The starting design, a helical minibinder of 94 residues, sat with its second and third helices against a largely helical face of the target, an anti-sigma factor antagonist from Peptoniphilaceae. All structures and binding effects here were computed rather than measured, and may be mistaken.

Target sequence: MFKANIEEKNDHLLVKLIGDLDVYSKEDFSKFCDESLKNTDTDFIIDLEKLDYIDSTGLGMFINIYKDQKEKDKSVKIINPKENIKKLFKITDISDLFEMEE

Starting binder sequence: PLRREARRLFERFLPLRDRHSAEVFSTIFRVARAYQSEESQRAESAVMRVYVKAVRAETPEQAERVLDEFVEAVERNPLVFEIMEKVVEIVEAQ

Co-folded model of the target and the binder:
Amino acid sequence: MFKANIEEKNDHLLVKLIGDLDVYSKEDFSKFCDESLKNTDTDFIIDLEKLDYIDSTGLGMFINIYKDQKEKDKSVKIINPKENIKKLFKITDISDLFEMEE
Amino acid sequence: PLRREARRLFERFLPLRDRHSAEVFSTIFRVARAYQSEESQRAESAVMRVYVKAVRAETPEQAERVLDEFVEAVERNPLVFEIMEKVVEIVEAQ
Repeated sequence: MFKANIEEKNDHLLVKLIGDLDVYSKEDFSKFCDESLKNTDTDFIIDLEKLDYIDSTGLGMFINIYKDQKEKDKSVKIINPKENIKKLFKITDISDLFEMEE
Repeated sequence: PLRREARRLFERFLPLRDRHSAEVFSTIFRVARAYQSEESQRAESAVMRVYVKAVRAETPEQAERVLDEFVEAVERNPLVFEIMEKVVEIVEAQ
């Protein structure tokens, strides 16, 4: 089961992704992005502490977030990725799009 | 001759950076998986890396460097060219 939560901070949105981001959660995540992220004017920090799985569809959706933020001159930072997800970001060079913490 | 053929394909691939990246990435995955080999798994990652670098590229000089990387990837693994070619065909048809 997939969930996305936001917390508005002084200078960024904290986005928490929970569960599995894949073809089955694609619509839910897309609606979340449209409703909560699209019309913002701030930086994002995306917390992956509780994200257990991501597939190629999910990786591509992160690229879409990068492109949208770049158009706005805003940044996206990724924190707390589990080891399997960190490896996928590195193998595909997606980690180069984002500021990432260990 | 390889670089010229790679450039022709890359010029068709580069505009895909303006498409929904979830569709592009899922297409790369499906095409590479049809080969069912370790070499196709490495080629999948290479095509994905070329796509990501294309998304980052802001200038023609940066795009030319991405082409250089694509050529090097094809030299190491010819499936990179085949997979990219099929991806372009599929996405262009949509």

From the binder's second helix, Ser21, Ala22 and Phe25 gathered around target Gly60, with the phenylalanine also reaching target Leu59, Ile63 and Ile94. From the third, Tyr51, Val52 and Val55 extended this hydrophobic seam, while Arg49 and Lys53 engaged the target's stretch from Ile91 to Asp93. Along one edge, target Lys67 hydrogen-bonded to the backbone of binder Arg17 and Arg19, and target Lys70 paired with binder Glu58. Each change was made on the best design so far, the working design.

The first design, p.Ser21Ile, was a far poorer predicted binder than the start. The serine had nestled against target Gly60 and Ile63, hydrogen-bonding to Lys67 and, through its backbone, to Asn64. The variant could not be placed reliably on the target, plausibly because isoleucine needs more room and lacks the hydroxyl.

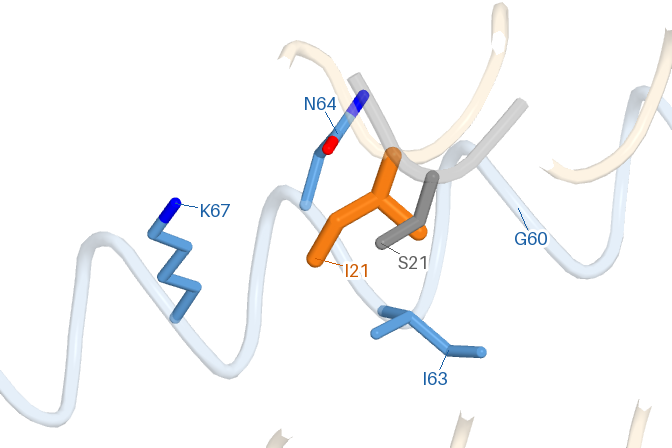
The p.Ser21Ile site, with the old side chain in gray, the new one in orange, and target Gly60, Ile63, Asn64 and Lys67 in blue. Here and below, any dashes link polar atoms that lie close in one sampled model; a bond that most other predictions lack is treated as absent in the text.

In the binder's first helix, p.Arg17Glu was computed to be unfavorable. Both residues made the same backbone hydrogen bond to target Lys67, so the contacts did not explain the cost of reversing the charge.

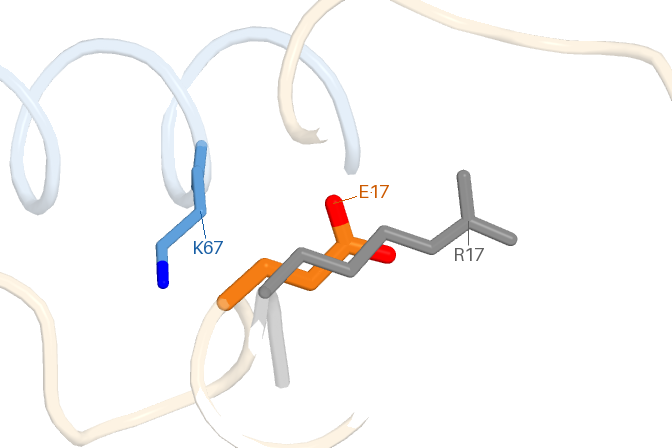
The p.Arg17Glu change beside target Lys67.

With p.Arg49Phe, in the third helix, the design ranked far lower. The arginine had lain along target Ile91, Thr92 and Asp93 and hydrogen-bonded to the Ile91 backbone. No dependable binding mode emerged for the variant, perhaps because a rigid ring could neither donate that bond nor suit the neighboring aspartate.

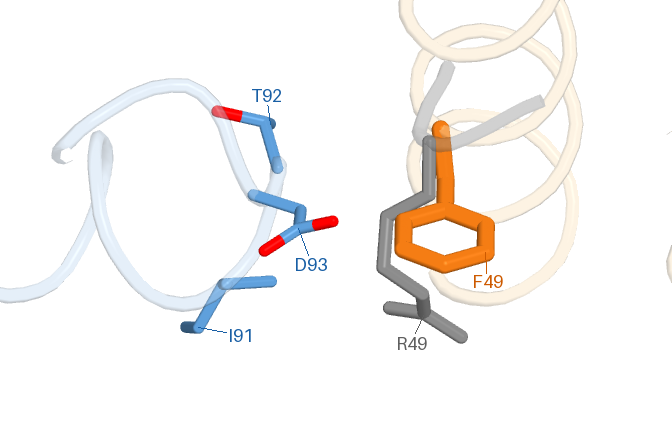
The p.Arg49Phe site with target Ile91, Thr92 and Asp93.

For p.Tyr51Ala, on the same helix, the predicted effect was strongly negative. The tyrosine had rested on target Ile63, and without it the binder's position was uncertain. Cutting the ring back to a methyl group probably left a gap in the hydrophobic seam.

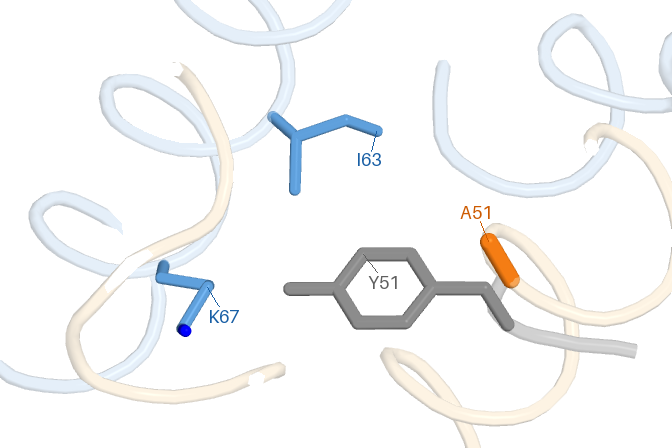
The p.Tyr51Ala change near target Ile63 and Lys67.

The p.Arg17Trp design ranked far below the start, which was still the working design. Arginine's only steady contact had been its backbone bond to target Lys67, and the variant gave no trustworthy complex. Since glutamate had also fared poorly, the arginine side chain may have helped support the binder's local structure, though the contacts did not show this.

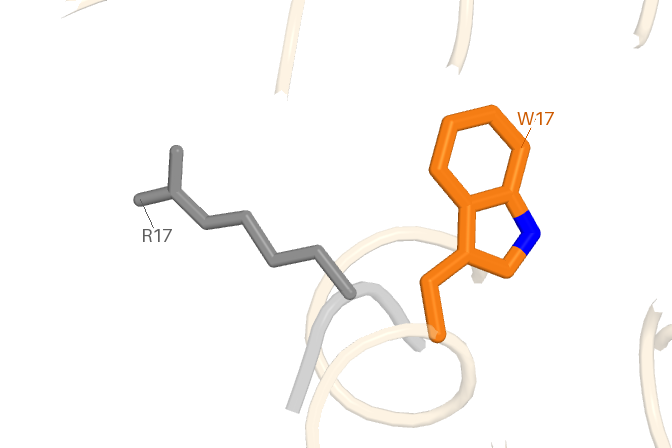
The p.Arg17Trp variant laid onto the earlier design's pose, with no target residue near enough to draw.

The change p.Glu23Asp, in the second helix, gave a better predicted binder and was carried forward. The glutamate had made no lasting contact with the target, whereas the aspartate formed a salt bridge with target Lys26. As the charge was the same, the gain likely came from geometry: a side chain shorter by one methylene has fewer conformations, and may have held its carboxylate where the lysine could meet it.

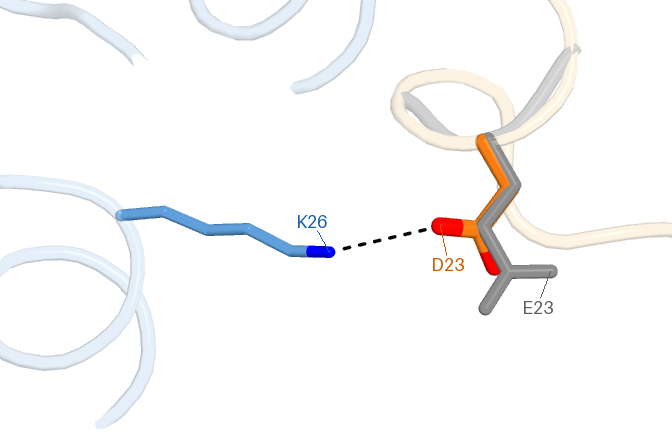
The p.Glu23Asp site and target Lys26.

On this new working design, p.Val52Ile was computed to be highly unfavorable. The valine, in the third helix, had fitted against target Asp93, Ile94 and Leu97. Isoleucine kept those neighbors and added Ile63 and Thr92, but binder Phe25 lost its contact with target Ile94. The extra methyl group seemed to disturb an already filled space, so touching more of the target did not mean fitting it better.

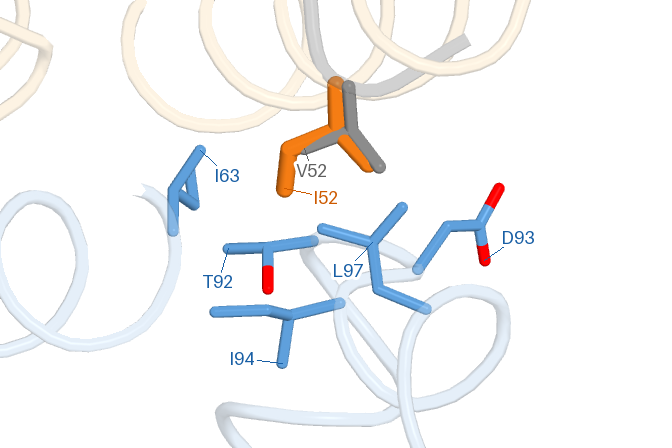
The p.Val52Ile change among target Ile63, Thr92, Asp93, Ile94 and Leu97.

The design with p.Ser21Tyr ranked much lower. Serine's close fit against target Gly60 and Ile63, and its bonds to Asn64 and Lys67, gave way to an ill-defined complex. Tyrosine has a hydroxyl too, but at the far end of a large ring, so bulk was the likely problem it shared with isoleucine.

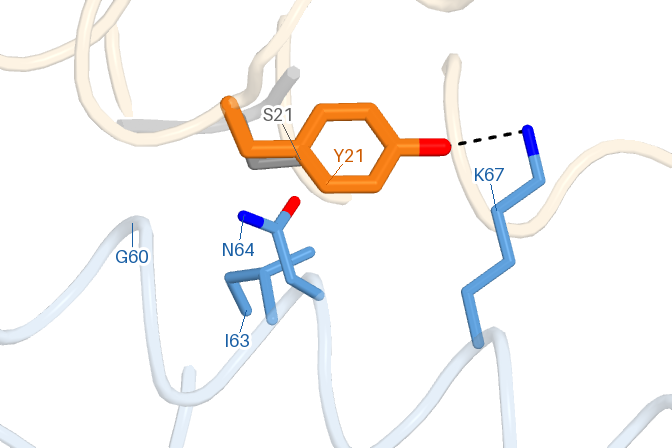
The p.Ser21Tyr site with target Gly60, Ile63, Asn64 and Lys67.

Near the end of the third helix, p.Val55Ile made a far poorer predicted binder. Valine had touched target Ile63, Tyr66 and Lys67. Isoleucine held on to Tyr66 and Lys67 but lost Ile63, and binder Tyr51 came away from Ile63 as well. The larger side chain may have propped the helix off that hydrophobic residue.

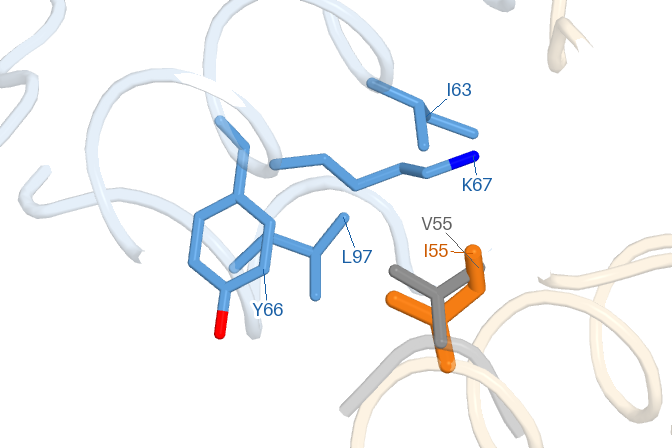
The p.Val55Ile change alongside target Ile63, Tyr66, Lys67 and Leu97.

In the loop after that helix, p.Ala57Gly had a positive predicted effect and joined Asp23 in the working design. Alanine had had no steady partner on the target, and glycine only grazed target Lys70, too little to explain the gain. Glycine's wider range of backbone angles may have eased the turn between binder Arg56 and Glu58.

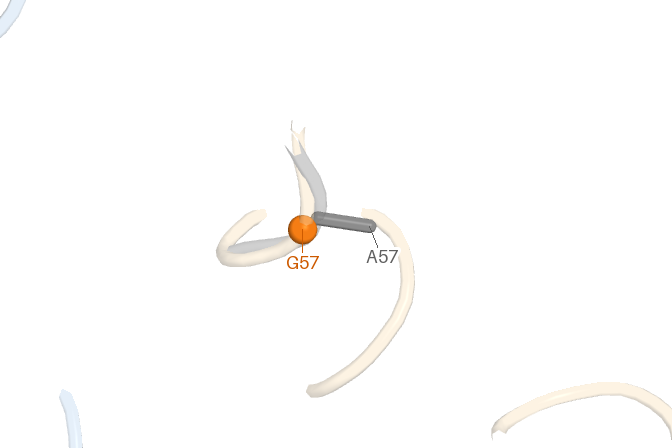
The p.Ala57Gly site, with no target residue close enough to appear.

With p.Val52Leu, the design ranked far below the updated working design. Where valine had sat against target Asp93, Ile94 and Leu97, leucine yielded no reliable arrangement to inspect. Leucine and isoleucine branch differently but are each one carbon larger than valine, which suggested that size was the limit here.

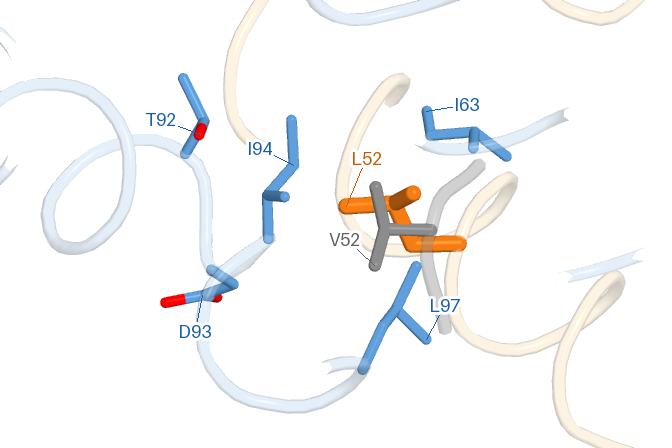
The p.Val52Leu change with target Ile63, Thr92, Asp93, Ile94 and Leu97.

The change p.Ser21Tyr came up again, now alongside Gly57, and was computed to be very unfavorable. In this working design the serine had all its earlier contacts plus a side-chain hydrogen bond to target Asn64. Tyrosine once more left the docking unresolved, so the altered loop had apparently made no room for it.

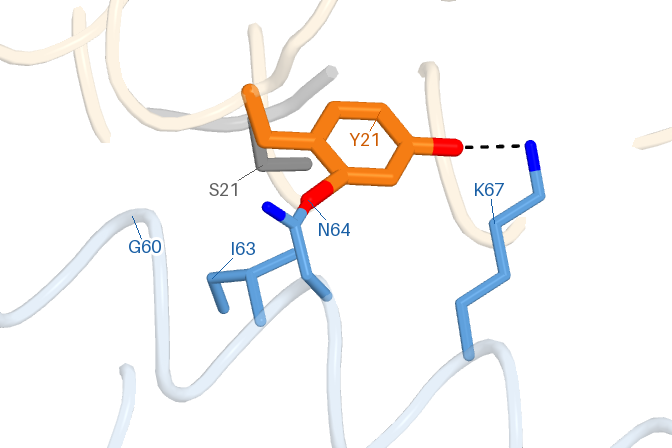
The p.Ser21Tyr change amid target Gly60, Ile63, Asn64 and Lys67.

For p.Arg56Leu, at the tip of the third helix, the predicted effect was large and negative. In the working design, the arginine leaned on target Leu97 and hydrogen-bonded through its backbone to target Lys70. Leucine could in principle do both, yet the variant found no convincing placement, and the contacts left the reason open.

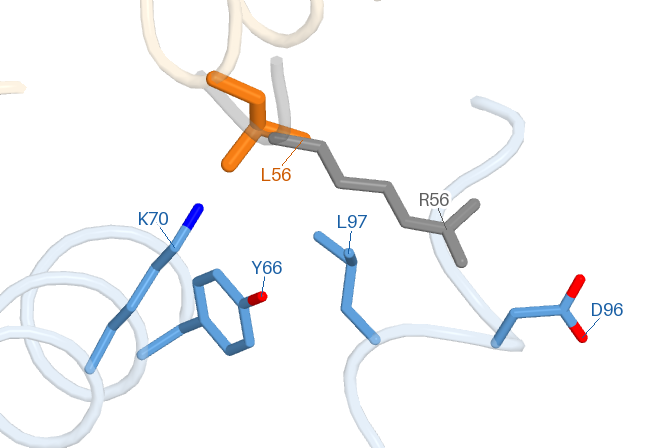
The p.Arg56Leu site near target Tyr66, Lys70, Asp96 and Leu97.

Back in the second helix, p.Ala22Ser ranked about level with the working design and was not kept. Alanine at this stage touched only target Gly60, while serine also reached Thr57 and Met61. The hydroxyl appeared to fit, but it gained no hydrogen bond to the target that might repay its removal from water.

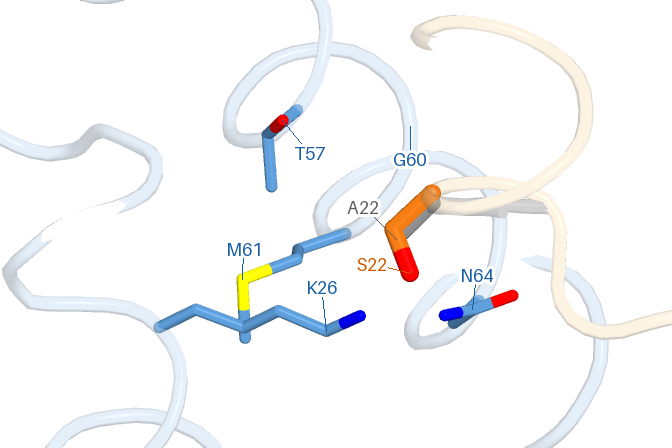
The p.Ala22Ser change with target Lys26, Thr57, Gly60, Met61 and Asn64.

The p.Phe25Thr design was a poorer predicted binder. The ring had spanned target Leu59, Gly60, Ile63 and Ile94. Threonine instead sat against target Ser56 and Gly60 and hydrogen-bonded to their backbones, while binder Glu44 picked up a bond to Ser56. These polar gains apparently could not make up for uncovering the hydrophobic patch.

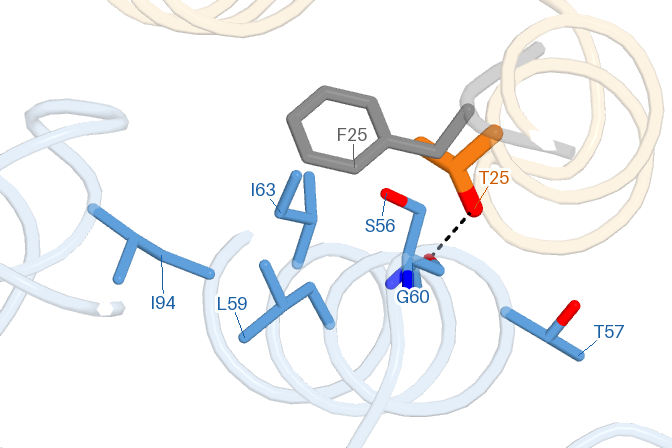
The p.Phe25Thr site with target Ser56, Thr57, Leu59, Gly60, Ile63 and Ile94.

In the loop leading into the second helix, p.His20Asp was computed to be favorable and was kept. Histidine had only brushed target Asn64, whereas aspartate hydrogen-bonded to it. A carboxylate is a good acceptor for an asparagine amide, which probably contributed, and an aspartate just ahead of a helix may also steady its first turn.

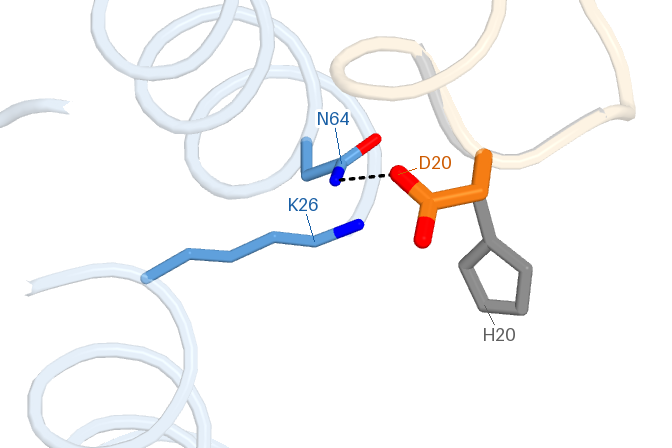
The p.His20Asp change beside target Lys26 and Asn64.

The best design overall thus combined p.His20Asp, p.Glu23Asp and p.Ala57Gly. It was a far better predicted binder than the start, with a confidently modelled interface.

Final binder sequence: PLRREARRLFERFLPLRDRDSADVFSTIFRVARAYQSEESQRAESAVMRVYVKAVRGETPEQAERVLDEFVEAVERNPLVFEIMEKVVEIVEAQ

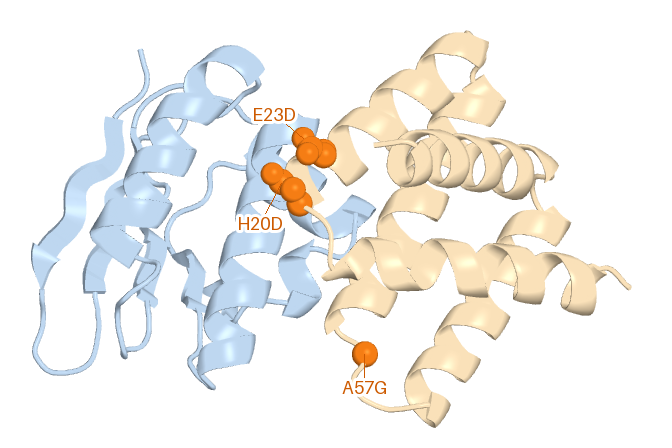
The whole final complex, with the target in pale blue, the binder in pale orange, and side chains that differ from the start as orange spheres.

The predictions favored a binder that covered the target's hydrophobic patch around Ile63, Ile94 and Leu97 with closely fitted side chains: aromatic rings at binder positions 25 and 51, and valines at 52 and 55. Over target Gly60 they favored small residues, with serine at binder position 21 and either alanine or serine at 22. At the rim, they preferred aspartates at binder positions 20 and 23, facing target Asn64 and Lys26, and glycine in the loop at 57. The salt bridges from binder Lys53 and Glu58 to target Asp93 and Lys70 were present in the final design, though no change tested them.

The changes to avoid, by these predictions, were adding bulk at binder position 21, enlarging either valine by even one carbon, trimming the aromatic rings, and trading the arginines at 17, 49 and 56 for hydrophobic residues or, at 17, an acidic one. Every predicted gain came from a smaller residue at the edge of the interface, with the central side chains left as they were.